# Fitting a minibinder to CSON014215

The site on CSON014215, a protein from Culicoides sonorensis, poses a mixed chemical problem. A helical face lies beside strands and loops, with aromatic and aliphatic side chains among polar and charged ones. A binder has to cover oily surface while compensating any polar group it takes out of water. All structures and binding effects described here come from computation, not experiment.

Target sequence, possibly one domain of the protein: MFLNKEARAEIVGPTVKYLTPGSTLKLICRVLQSTEKTAYIFWYHNNRMINYDMDRGINVSTEADFHNSELTILHANKEHSGNYTCVPQNSQPASTIVHIFKEVIFSESIQLLSKQVIAENVK

Starting 63-residue minibinder: MSPARRRELKELMKRVVREILREGFSLEEAREIILQQVPDLYAEQREVLKEALEEVRREIAAQ

The two are predicted to dock like this:
């Protein structure tokens, strides 16, 4: 049994995330089992660092202790599909794949289903 | 849940499953997509989803 493990990133939730278009994409990276100071957490979309892309609608909010970082994209669209990698200093990176659906047909059916479920649960 | 509402829910779920398959996903992916996009399904609704997935699987096998 290992009492001490290699420091690593973890992206909260499933390793493949599915979104309807226009939804908010939110990814949370946690740094686990770190024994050294972490001074940065970088986010990549495919091969592009996106930490400083606020002018493209990408918000990165990293906790002051660098144990958590949150990536948020409002009104996500197909161009935001792809691989997202969280890379903390001195830690193994973590990745997730985001699939954003075509807007026209699929979004309506999912939303109708969600509304019907909510209506049943509220009674 | 009333039997009529249960049937209505199942038919809607089957429609959603078929649309997901049309996008090129598998049945296993369709289940995960629905669970991710429609959180808070309780036990009976999850049973209806299981039935919907099985019925669509049989539809495909019959083609």
């Amino acid at each position: 049994m290992f009492l001490n493990k290699e420091a690593r990133a973890e992206i909260v939730g499933p390793t493949v995330k599915y979104l309807t278009p226009g939804s908010t994409l939110k990814l949370i990276c946690r740094v686990l089992q770190s024994t050294e100071k972490t001074a940065y957490i970088f986010w990549y979309h495919n091969n592009r660092m996106i930490n400083y892309d606020m002018d493209r609608g990408i918000n990165v909010s990293t906790e002051a202790d660098f144990h958590n970082s949150e990536l948020t994209i409002l009104h996500a669209n197909k161009e935001h599909s792809g691989n997202y990698t969280c890379v903390p200093q001195n830690s193994q990176p973590a990745s997730t794949i985001v699939h954003i659906f075509k807007e026209v047909i699929f979004s309506e059916s999912i939303q109708l289903l969600s509304k019907q479920v909510i209506a049943e649960n509220v009674k | 849940m009333s039997p009529a509402r249960r049937r209505e829910l199942k038919e809607l779920m089957k429609r959603v499953v078929r649309e997901i398959l049309r996008e090129g996903f598998s049945l296993e992916e369709a289940r995960e997509i629905i669970l991710q996009q429609v959180p808070d399904l309780y036990a009976e609704q999850r049973e209806v989803l299981k039935e919907a997935l099985e019925e669509v699987r049989r539809e495909i096998a019959a083609q």

The binder's first helix runs along the target's helix, its second lies against the strand carrying target Y18, and the following loop and third helix reach target V117 and N121. Each variant is built from the best design so far, called the working design, and compared with it.

## M1Q/R5K

M1Q/R5K is neither a better nor a poorer predicted binder, so the working design stays. Binder M1 and R5 both lie against target E120, with R5 forming a salt bridge, and neither replacement keeps a steady contact. These contacts appear dispensable, although their loss may be offset by relieving the like-charge approach of R5 to target K123.

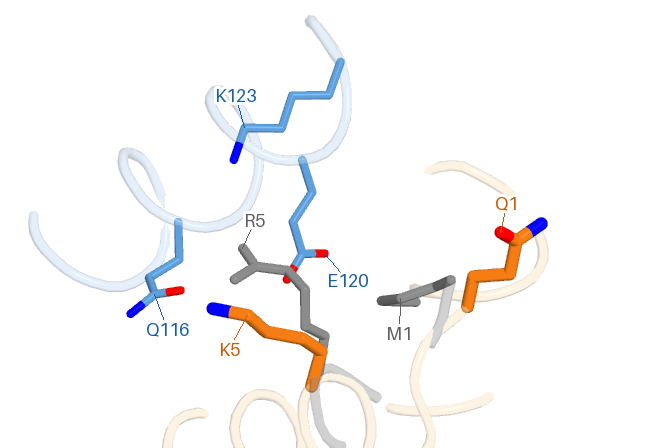
R5K and M1Q near target Q116, E120 and K123, with old side chains gray, new ones orange and target residues blue. Each close-up shows one of several predicted models, with close polar atoms joined by dashes; the text follows the consensus of the predictions, so the two can differ.

## R15S/E19A/I20L/L41H

R15S/E19A/I20L/L41H gives a much poorer predicted binder. In the working design, binder E19 hydrogen-bonds to target S109, I20 meets target F106 and L41 meets target V117, while R15 is peripheral. Losing a hydrogen bond while altering two hydrophobic contacts could explain the drop, but the variant has no reliable placement to inspect.

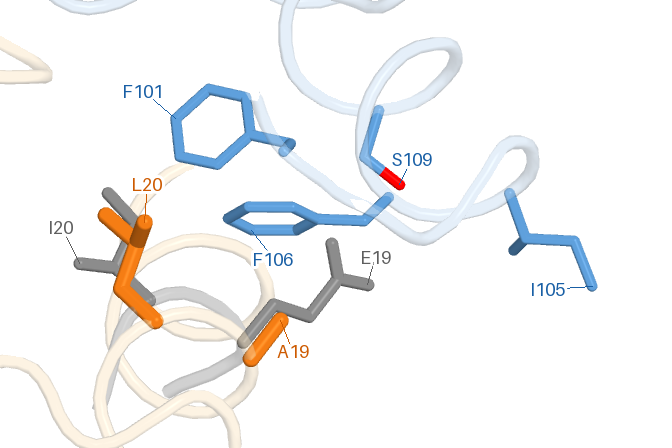
E19A and I20L beside target F101, I105, F106 and S109.

## L12W/I20V/I33L/Q37K

With L12W/I20V/I33L/Q37K, the design is a poorer predicted binder. Binder L12 originally rests on target L112, L113 and Q116, while I20 and I33 cover the target's aromatic residues. Lysine replaces a glutamine that hydrogen-bonds to the backbone of target Y18, potentially bringing charge near target I110. The binding geometry is uncertain, so no substitution can be singled out.

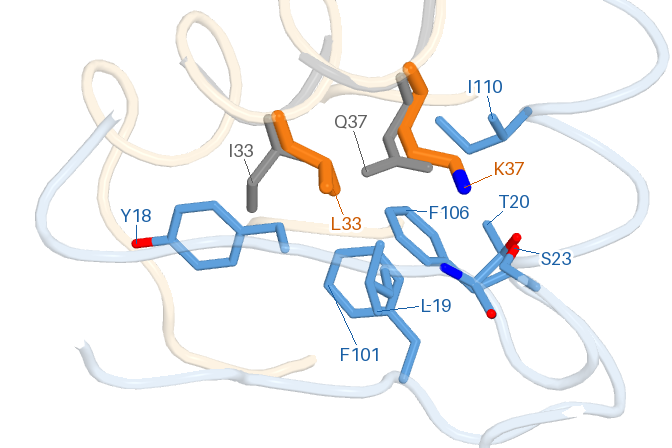
Q37K and I33L, overlaid on the earlier design's pose, near target Y18, L19, F101, F106 and I110.

## L12Y/I33S

L12Y/I33S is a poorer predicted binder. Tyrosine puts a large ring where binder L12 meets the target helix, and serine removes most of the carbon with which I33 covers target Y18 and F101. Either could hurt, though the new contacts cannot be modelled reliably.

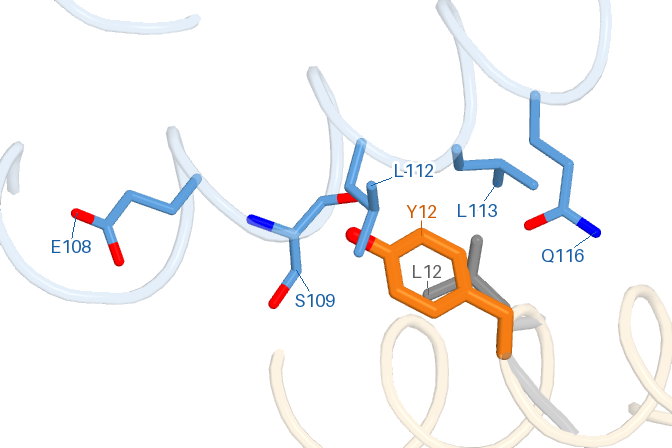
L12Y, overlaid on the earlier design's pose, beside target S109, L112, L113 and Q116.

## E19Q/Q36G

The pair E19Q/Q36G makes a poorer predicted binder, with no dependable docking position. Glutamine could in principle keep binder E19's hydrogen bond to target S109. Glycine, however, cannot reproduce Q36's side-chain bonds to the backbone of target V16 and Y18, and it tends to destabilize helices. That makes Q36G the likelier suspect, though it is not tested alone.

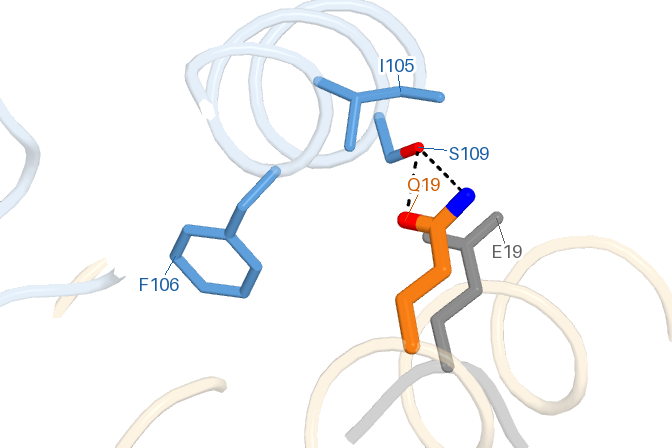
E19Q beside target I105, F106 and S109.

## V17I/E19D/L41H/Q45H

A poorer predicted binder results from V17I/E19D/L41H/Q45H. Binder V17 has no stable target contact to lose. Aspartate shortens the reach toward target S109, and the histidines replace a hydrophobic contact with target V117 and a hydrogen bond to target N121. Without a trustworthy complex, the cause remains open. The starting sequence is still the working design.

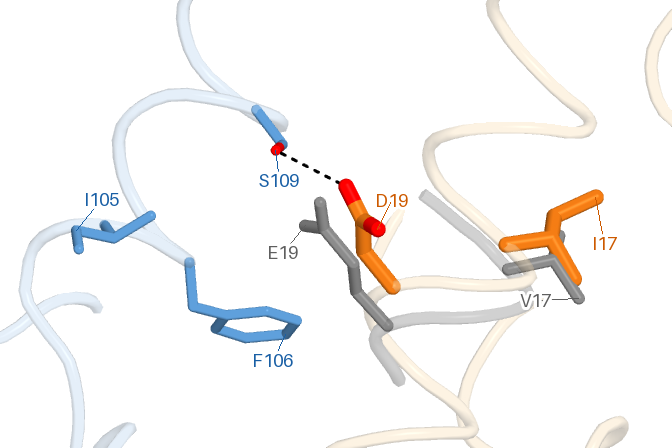
E19D and V17I, shown with target I105, F106 and S109.

## V16I/Q37L/L41M/Q45F

V16I/Q37L/L41M/Q45F is a much better predicted binder and becomes the working design. Binder I16 keeps valine's contacts with target S109, I110 and L113 and adds F106. Binder L37 gives up glutamine's backbone hydrogen bond but nestles among target Y18, L19, T20, F106 and I110, where strand and helix meet.

Further along, binder M41 touches target L113 instead of V117. Binder F45 trades the hydrogen bond to target N121 for a ring lying across L113, Q116, V117 and E120. Binder E19 also loses its bond to target S109. Broader nonpolar burial seems to outweigh these lost hydrogen bonds, though the credit belongs to the substitutions as a group.

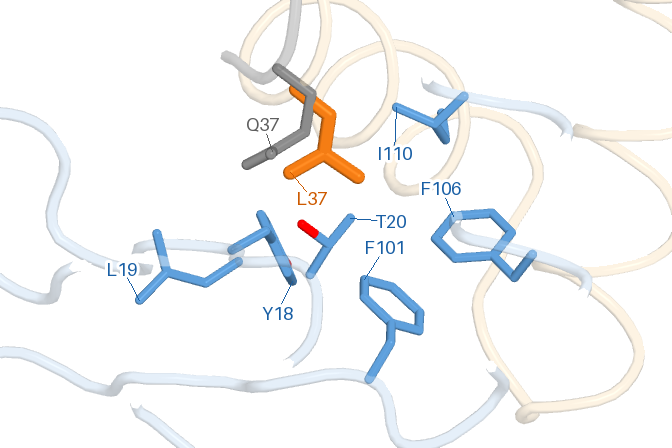
Q37L among target Y18, L19, T20, F101, F106 and I110.

## L12F/I34V

L12F/I34V yields a poorer predicted binder. Phenylalanine touches the same target residues as binder L12, namely S109, L112 and L113, and position 34 only grazes target L113 before and after. The contacts do not explain the decline.

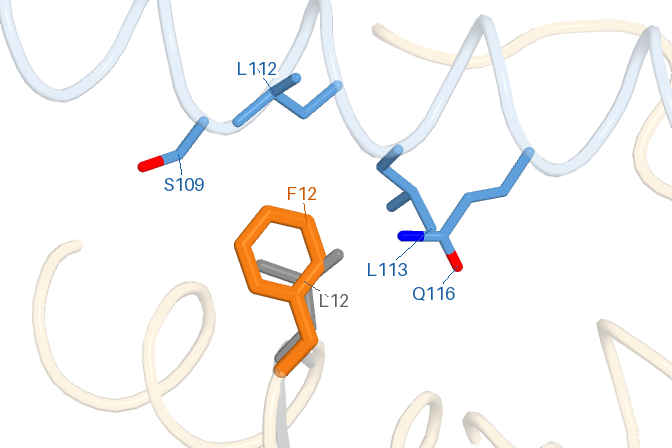
L12F beside target S109, L112, L113 and Q116.

## M1L/E19F

M1L/E19F makes a better predicted binder, and both substitutions carry forward. Binder L1 reaches target E120, where methionine now has no lasting contact. Binder F19 retains glutamate's contact with target F106 and adds I105, while E23 gains a hydrogen bond to target H99. An aromatic ring plausibly suits those oily neighbors better than a carboxylate, although its effect is not separated from that of M1L.

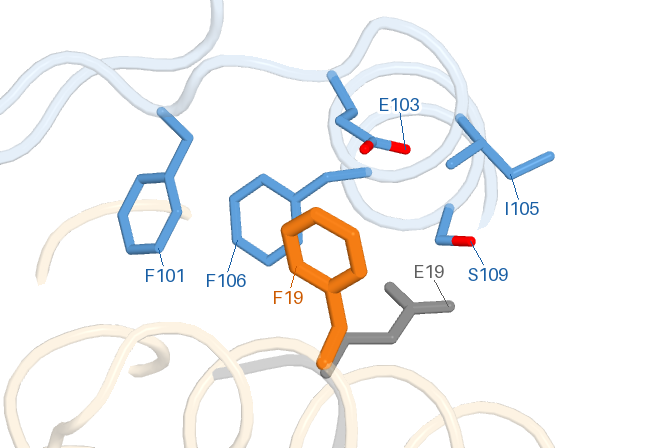
E19F near target F101, E103, I105, F106 and S109.

## I34T/Y42G

With I34T/Y42G, the design is a better predicted binder, and this becomes the working design. Binder T34 only brushes target L113, as isoleucine did. Glycine removes Y42's packing and hydrogen bond with target E120, while binder D40 gains a backbone hydrogen bond to target N121 and M41 gains packing against target L113.

Glycine may let the binder loop settle differently. The contacts offer only a partial explanation, since binder L1 also leaves target E120 and binder E44 comes close to that like charge.

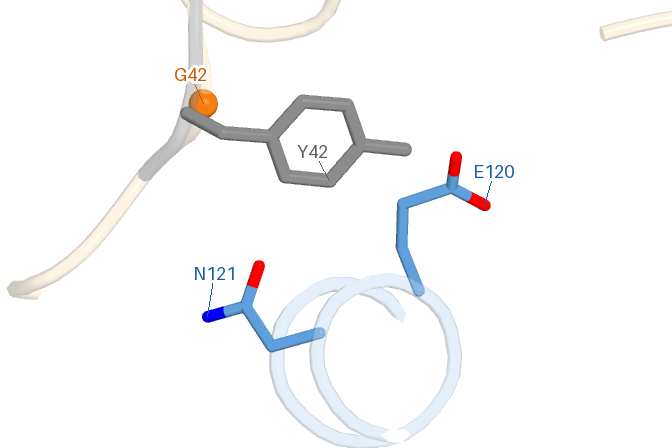
Y42G beside target E120 and N121.

## F25E/F45T

F25E/F45T is a poorer predicted binder. Binder F25 covers target Y18, H99 and F101, whereas glutamate offers only a hydrogen bond to H99. Threonine reduces F45's broad contact with the target helix to a glancing touch on V117. Uncovering these two patches probably costs more than the new bond returns.

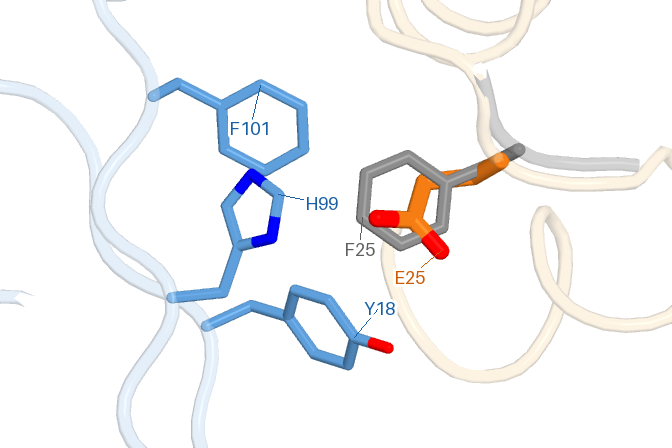
F25E beside target Y18, H99 and F101.

## L12D/E23K/I33L/D40N

A much poorer predicted binder comes from L12D/E23K/I33L/D40N. Aspartate puts charge where binder L12 meets the target's leucines. Lysine reverses the charge of E23, which hydrogen-bonds to target H99 and the backbone of K102. The milder substitutions alter residues facing target Y18, F101 and N121. The charge changes look most suspect, but the variant cannot be positioned with confidence.

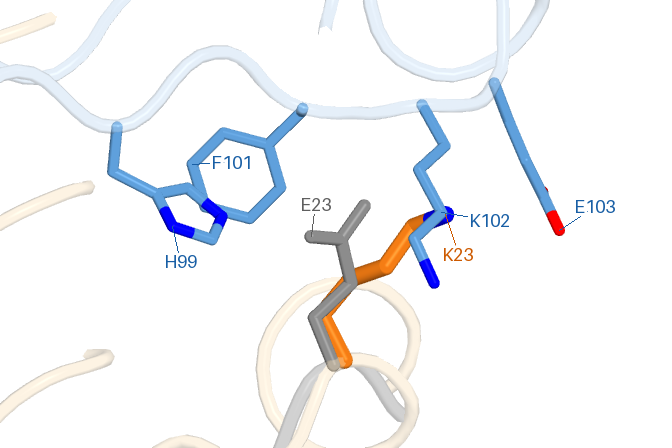
E23K, overlaid on the earlier design's pose, near target H99, F101, K102 and E103.

## M13V/R22Y/E23W/I33W

M13V/R22Y/E23W/I33W produces a much poorer predicted binder, with an uncertain binding geometry. Valine shortens a side chain that touches target L113, and tyrosine replaces an arginine that only skims target E103. Tryptophan cannot accept hydrogen bonds as binder E23 does, and at position 33 it may crowd target Y18 and F101.

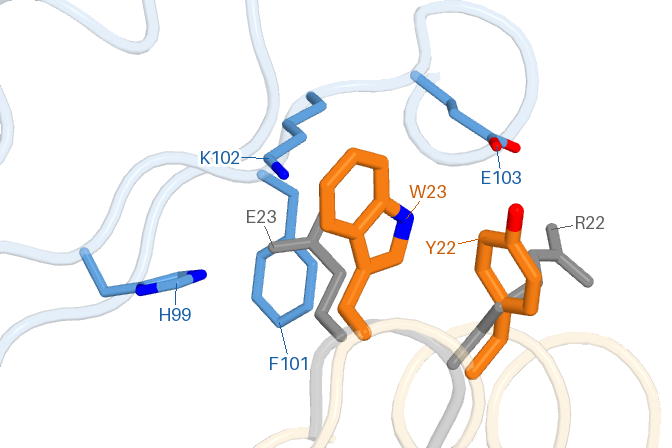
E23W and R22Y, overlaid on the earlier design's pose, near target H99, F101, K102 and E103.

## F19D/I20A/L37R/F45H

With F19D/I20A/L37R/F45H, the design is a much poorer predicted binder. Binder D19 and A20 retain only target F106, giving up E103, I105 and F101 between them. Binder R37 loses target L19 and F106, and H45 keeps only target V117. New polar contacts, including a salt bridge from binder R5 to target E120, apparently cannot replace so much hydrophobic packing.

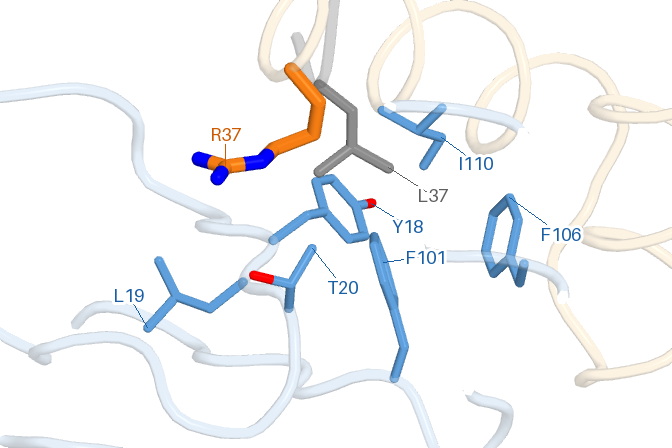
L37R among target Y18, L19, T20, F101, F106 and I110.

## L37A/F45V

L37A/F45V is a much poorer predicted binder. Binder A37 reaches only target I110, leaving Y18, L19 and F106, while binder V45 touches only target E120. Binder E23 loses its hydrogen bonds too. Both replacements are nonpolar, which suggests that size and reach matter at one or both positions.

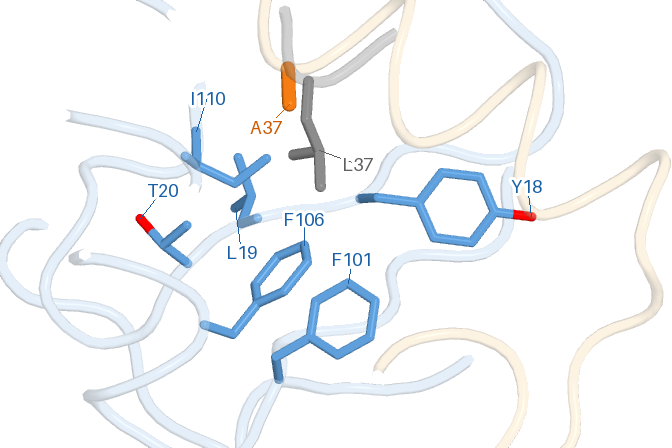
L37A among target Y18, L19, T20, F101, F106 and I110.

## L12F/E23D

L12F/E23D gives a poorer predicted binder. Binder F12 again has the same partners as leucine. Aspartate keeps E23's charge and its contact with target F101 but loses the hydrogen bonds to target H99 and the K102 backbone, presumably because it is too short. L12F also appears in an earlier poorer variant, so E23D cannot take all the blame.

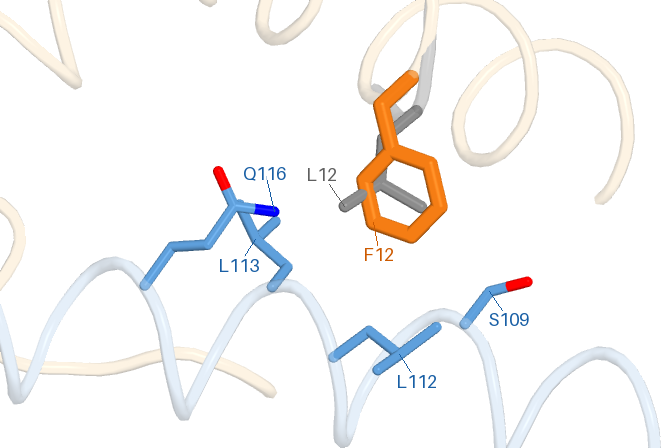
L12F against target S109, L112, L113 and Q116.

## The resulting design

The best design carries M1L/V16I/E19F/I34T/Q37L/L41M/Y42G/Q45F. It is a much better predicted binder than the start, and its interface is modelled with confidence.

Final sequence: LSPARRRELKELMKRIVRFILREGFSLEEAREITLQLVPDMGAEFREVLKEALEEVRREIAAQ

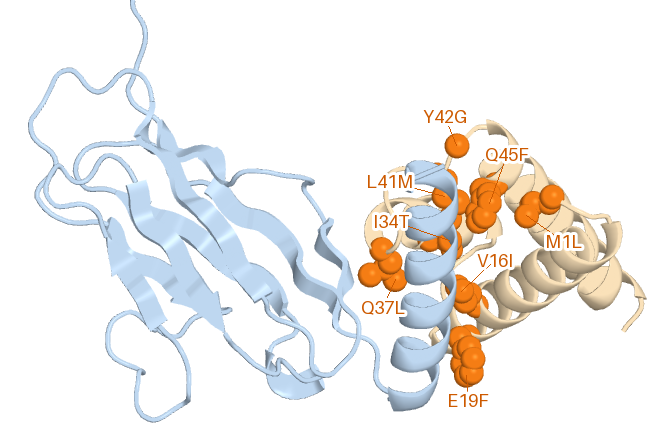
The whole final complex, with the target pale blue, the binder pale orange and side chains that differ from the start as orange spheres.

## What this target wants

The predictions favor continuous hydrophobic coverage from target Y18 and F101 along the helix through F106, I110, L113 and V117. On the binder, that means leucine at 37 where strand meets helix, and phenylalanines at 19, 25 and 45 over the flanking patches. Aliphatic L12, I16, I20, I33 and V38, with M13 and M41, fill in between.

The favored polar contacts sit at the edges. Binder E23 reaches target H99 and the K102 backbone, Q36 bonds to the target's strand backbone, and the D40 backbone meets target N121. Glycine at 42 with threonine at 34 is favored as a pair, while the starting salt bridge to target E120 appears optional.

The predictions argue against shrinking the hydrophobic anchors or making them polar, placing aromatics at binder position 12, and shortening or replacing E23. These preferences all come from combined substitutions, so the overall pattern is firmer than any single assignment.